Mutating an antibody Fv against KdsD

The target, arabinose 5-phosphate isomerase KdsD: MKTVRQLLESKGHEVLSVTPDSIVYDALLVMAEKRVGALVVIDGSGHLAGIFSERDYAREVALKGKTSRTTKIQEVMSTTVITVTPDQLVDECMELMSGKRIRHLPVIENEKVIGVLSIGDLVKETIAYQQFLIKQLESYIQG

The starting heavy chain (HC) and light chain (LC), each numbered sequentially: VH: QITLKESGPTLVKPTQTLTLTCTFSGFSATERGFGISWIRQPPGKALEWLALIFGHGMTYNNPSLKSRLTVTKDTSKNQVVLTMTNMDPVDTATYYCAREKMREGFDYWGQGTLVTVSS VL: DIQMTQSPSSLSTSVGDRVTITCRASQGIDDSLAWYQQKPGKAPKLLIYEASTLQSGVASRFSGSGSGTDFTFTISSLQPEDVATYFCQQIYNVYYTFGQGTKLEIK

Structure prediction before any mutation:
Amino acid sequence: MKTVRQLLESKGHEVLSVTPDSIVYDALLVMAEKRVGALVVIDGSGHLAGIFSERDYAREVALKGKTSRTTKIQEVMSTTVITVTPDQLVDECMELMSGKRIRHLPVIENEKVIGVLSIGDLVKETIAYQQFLIKQLESYIQG
Amino acid sequence: QITLKESGPTLVKPTQTLTLTCTFSGFSATERGFGISWIRQPPGKALEWLALIFGHGMTYNNPSLKSRLTVTKDTSKNQVVLTMTNMDPVDTATYYCAREKMREGFDYWGQGTLVTVSS
Amino acid sequence: DIQMTQSPSSLSTSVGDRVTITCRASQGIDDSLAWYQQKPGKAPKLLIYEASTLQSGVASRFSGSGSGTDFTFTISSLQPEDVATYFCQQIYNVYYTFGQGTKLEIK
């Protein structure tokens, strides 16, 4: 089973982010352009400040009558973020995301965000690993 | 039947390191979907969560105490160990270990062990 | 962190009365809330999880409701054995926090 570090090497290390002072509307534009459901919020020192998702927009902006053009990300972002490290296994991250209903996991090394895992990334890797194991078991049986 | 039991010293001097062991049965230390937490309760006060270790080994510590806390497990003995450094009289509390079933809270608790910190 | 505020801090009422305890989270936590009963000298006992789901073996007079930030725990008809302290807890993330507790007594 791959580690998170190995998955990031194959997926890429691009971290789609905004700052705490970013306007919600601009964050929504980034999410639409990049076709992602969430962005990490990184402060001026490069540290994780939070995460902002389409779910946060619906619940903290739209339903609360705020406007996306005047609301800052820091006002509506999720700040209690569960993170993982590069040394952790992909299937351990899958269990965490499923058990805590999390769709995105920031990867932290030396107090900096070095990547973000989505549930889609982990599912794709899990299927590939299962297919690899099936092929190995078939070869073993043949001798 | 599922049980958990805390063991360790009941009296600790200020600045010493506390080591508590949670011994459990009725489920495996590696079982997926469960975690074991340490939680304390000062006399007459609210519960405070300290640390969590999952069956697969991920750990999380209370951010206000994280540099003082280490949680590890010994899967062969069905044990989880809490180490807490630099004890102070304000750390006097009953210390519990409890099993978390994800999204269902702590369904099984140990009986707790009172740890008194005094000179 | 996510702060949990309970109200009231203590309550004294009569057998057979309806008891209501509230819990407020400092941010939205969906339905990720648990309620516990703790009797003197004992560990807490889980009564309710996911705001409203009754734990197996728990009497049906206990119930819970709410979502987001505002949650309510109810005992429909208080019994003598229900004298205890009751706590809420958010289970939204892995950095768990508890309410300060509500001490329930019989007049």

The structures and binding effects described here, however plausible, were predicted rather than measured.

Candidate 1. The mutation was V to Q at LC position 94, and predicted binding went steeply downward. LC V94 had rested against target I82 and K100, whereas the variant could not be placed reliably on the target. A longer, polar side chain probably suited this largely hydrophobic contact poorly. The starting sequence remained the working design.

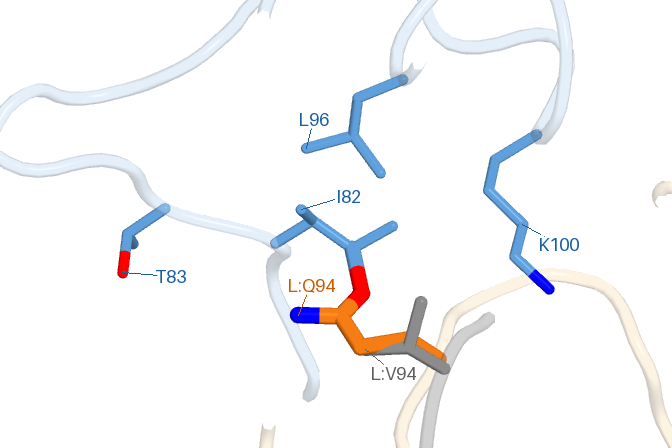
V to Q at LC position 94 near target I82, L96 and K100, with the old side chain gray, the new one orange and target residues blue. Each close-up shows one of several predicted models, with close polar atoms joined by dashes; the description keeps to bonds found in a majority of the models.

Candidate 2. When R to Y at HC position 103 and E to Y at LC position 50 were put into the binder, predicted affinity fell sharply. HC R103 had lain against target G99 and R101, and LC E50 had formed a salt bridge with that same arginine. Tyrosine could not supply the negative charge, but with no dependable model of the complex, the blame could not be apportioned. Both mutations were dropped.

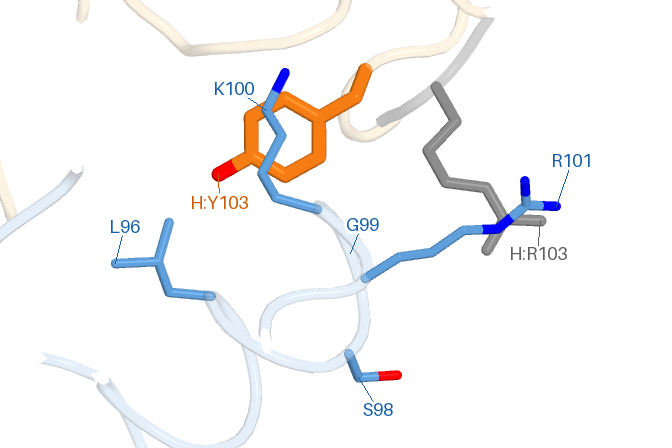
R to Y at HC position 103, overlaid on the working design's pose beside target G99, K100 and R101.

Candidate 3. This combined four HC mutations: G to S at position 33, F to Y at 54, Y to L at 60 and R to H at 103. Its predicted binding trailed far behind the working design's, and it was discarded. The HC G33 backbone had hydrogen-bonded to target E95, HC F54 had contacted target L96, and HC R103 had met target G99 and R101. HC Y60 had touched target I82 and hydrogen-bonded to the target T83 backbone, a bond impossible for a leucine side chain. The new binding mode was uncertain, and no single cause was isolated.

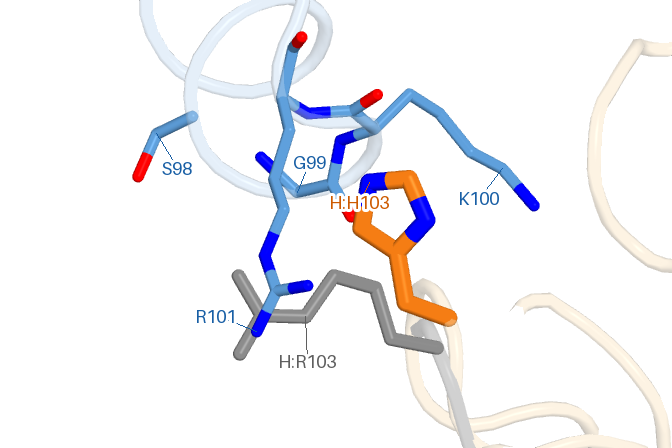
R to H at HC position 103, overlaid on the working design's pose near target G99 and R101.

Candidate 4. The check on Y to V at LC position 95 flagged predicted affinity as far down. The tyrosine had leaned on target T80. No trustworthy structure emerged for the variant, but valine may have been too short to replace the ring's broad surface. Tyrosine stayed.

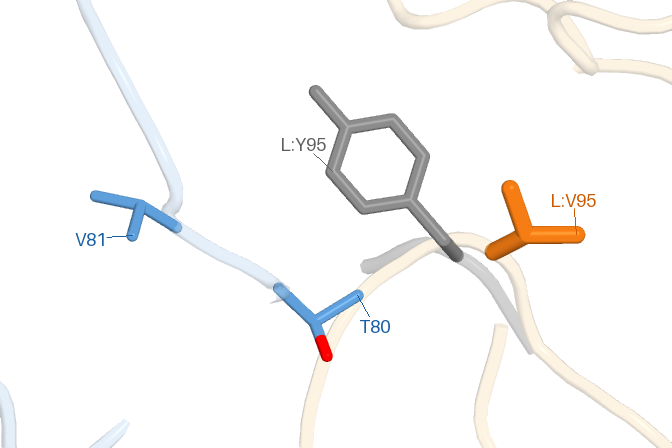
Y to V at LC position 95, overlaid on the working design's pose by target T80 and V81.

Candidate 5. A variant with H to G at HC position 56 and M to F at HC position 58 was built from the working design. It was predicted to bind about equally well and was not adopted. Glycine gave up most of the histidine's contact with target E92 and E95. Phenylalanine kept the methionine's contacts with target Q88, E92, C93 and L96 and added V84, while HC R32 gained a salt bridge to target E92. Gains and losses may have cancelled.

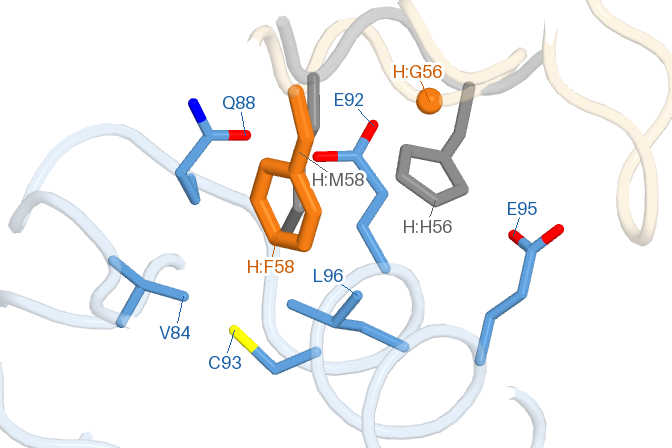
H to G at HC position 56 and M to F at 58, with target V84, Q88, E92 and L96.

Candidate 6. It seemed that R to G at HC position 103 left predicted affinity lower. Glycine removed a positive charge near target R101, but also the side chain that had lain along target G99 and R101. Lost packing or a more flexible loop may have outweighed any relief from repulsion, although the variant's placement was unclear. Arginine was retained.

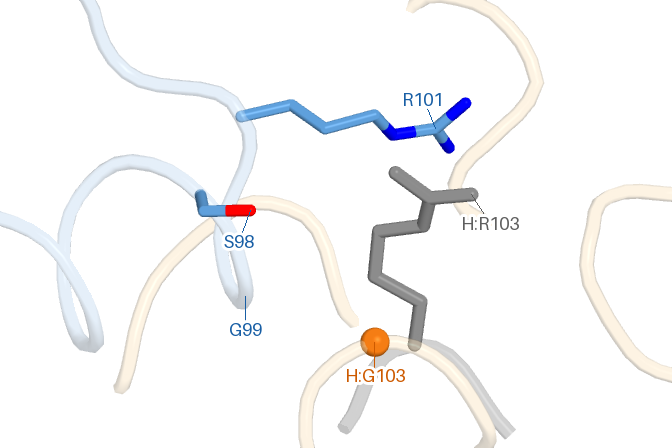
R to G at HC position 103, with target S98, G99 and R101.

Candidate 7. For Y to D at LC position 96, the direction of predicted binding was downward. The tyrosine had hydrogen-bonded to target K100. Aspartate can pair with lysine, but perhaps it could not reach far enough here; the modelled complex was too uncertain to tell. The working design was unchanged.

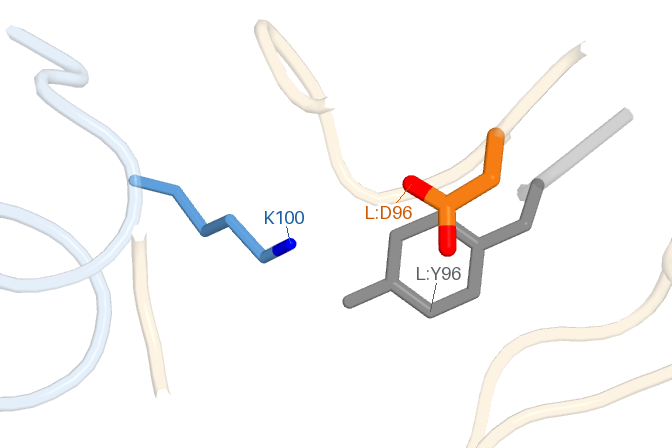
Y to D at LC position 96, with target K100.

Candidate 8. When D to P at LC position 31 was introduced, predicted affinity fell steeply. The aspartate had formed a salt bridge with target R101. Proline has no charge and restricts the backbone, and either property could have mattered. No reliable bound structure was obtained, and the mutation was set aside.

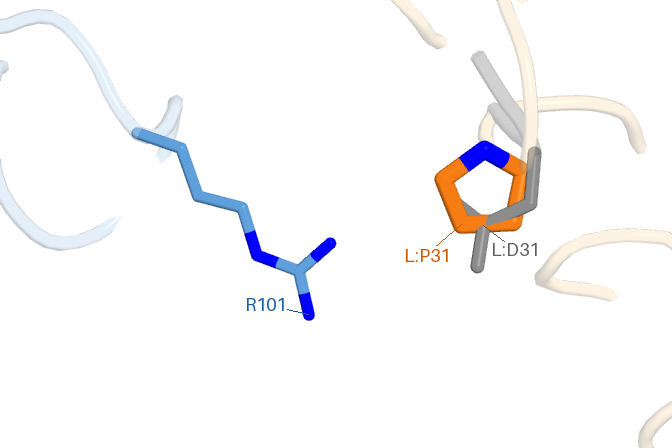
D to P at LC position 31, overlaid on the working design's pose beside target R101.

Candidate 9. With S to D at LC position 32 and N to Q at LC position 93, predicted binding surpassed that of the working design. Glutamine preserved the contact with target I82 and the backbone hydrogen bond to target K100. Being longer, it also reached target I102 and hydrogen-bonded to the target I82 backbone. LC D32 grazed target R101, whereas serine had made no consistent contact. Elsewhere, HC R103 gained contact with target K100 and LC E50 lost its salt bridge. The two mutations shared the credit and were carried forward.

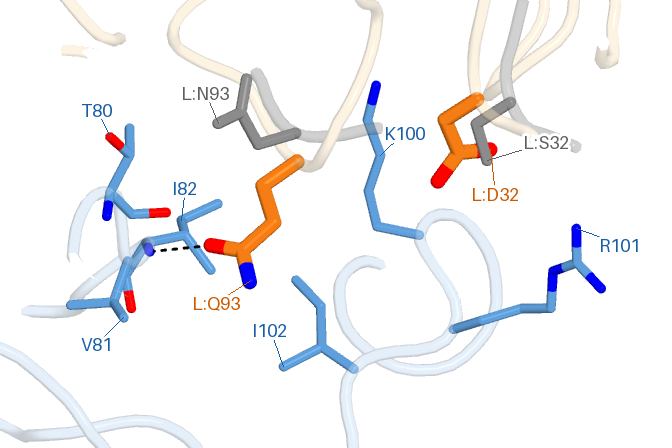
S to D at LC position 32 and N to Q at 93, with target I82, K100, R101 and I102.

Candidate 10. The check on H to R at HC position 56 flagged predicted affinity as up. Histidine had contacted target E92 and E95; arginine lay against target L89 and E92, with a backbone hydrogen bond to the latter. HC F54 also gained contact with target E95, and LC Y95 with target I82. A long, positive side chain plausibly suited an acidic patch bordered by leucine. The mutation joined the working design.

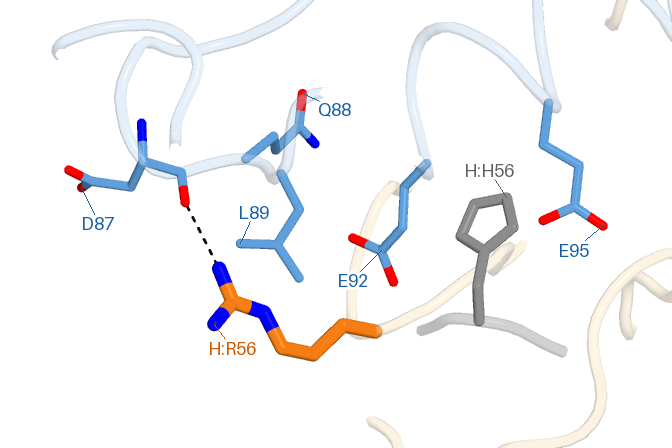
H to R at HC position 56, with target L89, E92 and E95.

Candidate 11. A variant carrying M to L at HC position 102 and Q to N at LC position 93 was built next. It was predicted to be neither a clearly stronger nor a clearly weaker binder. Leucine kept the contacts with target G99 and K100, adding target L96 and a backbone hydrogen bond to K100. Asparagine exchanged target I102 for T80. Among other shifts, LC D32 gained a salt bridge to target R101, while HC E100 lost one to target K100. These trades apparently balanced, and neither mutation was kept.

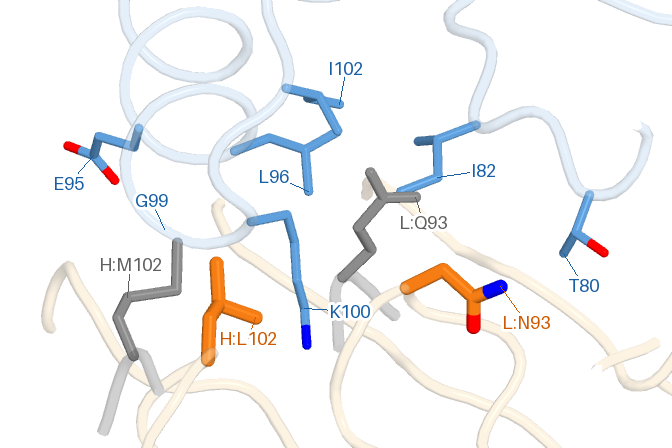
M to L at HC position 102 and Q to N at LC position 93, with target T80, L96, K100 and I102.

Candidate 12. It appeared that G to K at HC position 57 left predicted affinity higher. Glycine had only brushed target Q88, whereas lysine settled against target D87 and formed a salt bridge. This new charge pair probably outweighed the loss of the hydrogen bond between the HC G33 backbone and target E95. Lysine was carried forward.

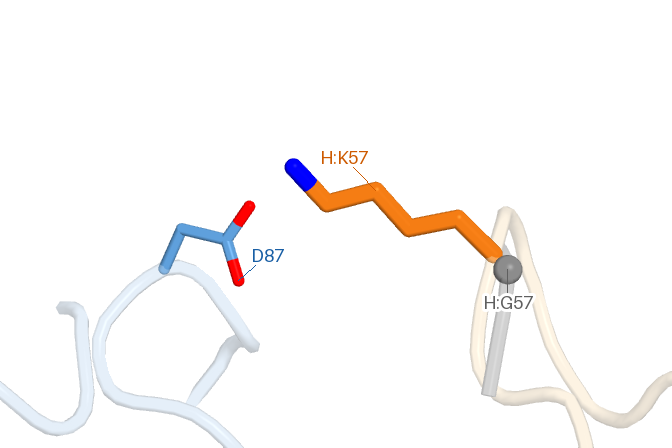
G to K at HC position 57, with target D87.

Candidate 13. The mutations were M to A at HC position 58, M to Y at HC 102, R to E at HC 103 and D to Y at LC 30, and predicted binding went sharply downward. HC A58 lost contact with target E92 and L96, and HC E103 only skimmed target S98 and G99 without pairing with R101. LC Y30 forfeited salt bridges to target R55 and R59. HC Y102 hydrogen-bonded to the target E95 backbone and LC D32 paired with target R101, but these gains seemingly fell short. None of the four was kept.

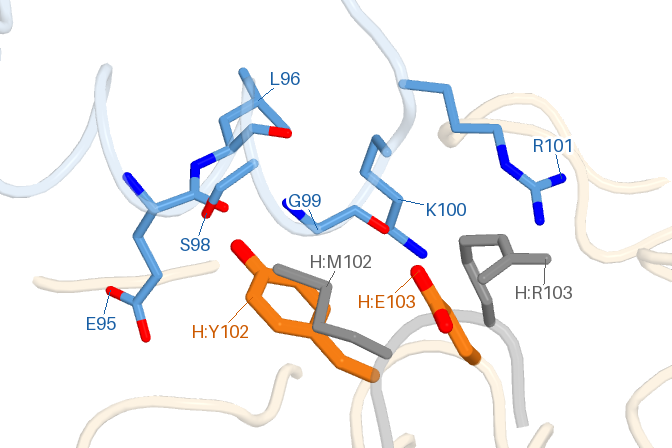
M to Y at HC position 102 and R to E at 103, with target E95, G99, K100 and R101.

Candidate 14. When G to I at HC position 35, F to L at HC 106, D to R at LC 30 and Y to E at LC 92 were put in, predicted affinity rose. HC I35 gained a faint contact with target K100, HC position 106 still made no consistent contact, and LC E92 lost the tyrosine's light touch on target R55. LC R30 lay against target R101, but gave up the aspartate's salt bridges and brought positive charge near target R55 and R101. These contacts did not explain the gain. Indirect effects may have contributed: the HC G33 backbone regained its hydrogen bond to target E95, the LC I91 backbone made one to target K100, and HC F54 reached target E92. All four mutations were adopted.

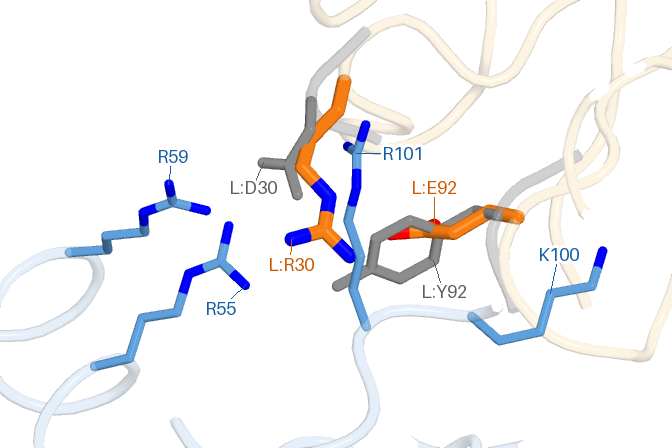
D to R at LC position 30 and Y to E at 92, with target R55, R59 and R101.

Candidate 14 was the best overall, predicted to bind far better than the starting design: VH: QITLKESGPTLVKPTQTLTLTCTFSGFSATERGFIISWIRQPPGKALEWLALIFGRKMTYNNPSLKSRLTVTKDTSKNQVVLTMTNMDPVDTATYYCAREKMREGLDYWGQGTLVTVSS VL: DIQMTQSPSSLSTSVGDRVTITCRASQGIRDDLAWYQQKPGKAPKLLIYEASTLQSGVASRFSGSGSGTDFTFTISSLQPEDVATYFCQQIEQVYYTFGQGTKLEIK

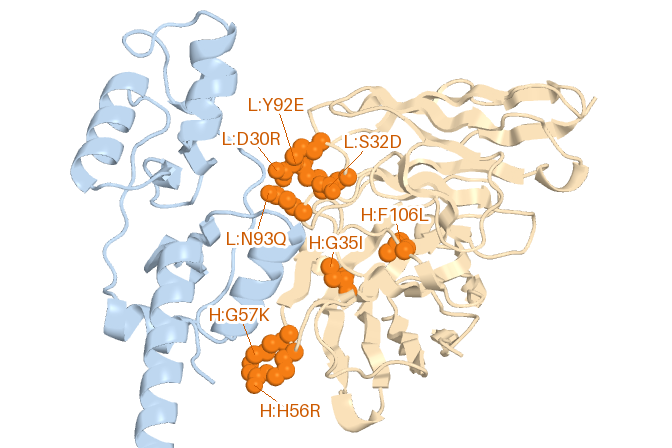
The final complex, with the target pale blue, the binder pale orange and side chains that differ from the start as orange spheres.

The predictions favored long, positive side chains facing the target's acidic stretch from D87 to E95, supplied by HC R32, R56 and K57. They also favored hydrophobic or aromatic cover over target T80, I82 and L96, from HC F54, M58, Y60 and M102 and LC V94 and Y95. Target K100 was held by acidic HC E100, the long hydrogen-bonding side chain of LC Y96, and the backbones of LC I91 and Q93, while target R101 paired with acidic LC D31. LC Q93 and D32 were favored as a pair.

The predictions argued against glutamine at LC 94, short replacements for LC Y95 or Y96, and proline at LC 31. Every candidate that replaced HC R103 also fared worse, although only glycine was tested alone. Charge by itself was an incomplete guide, since the best design placed both HC R103 and LC R30 against the positive target R101.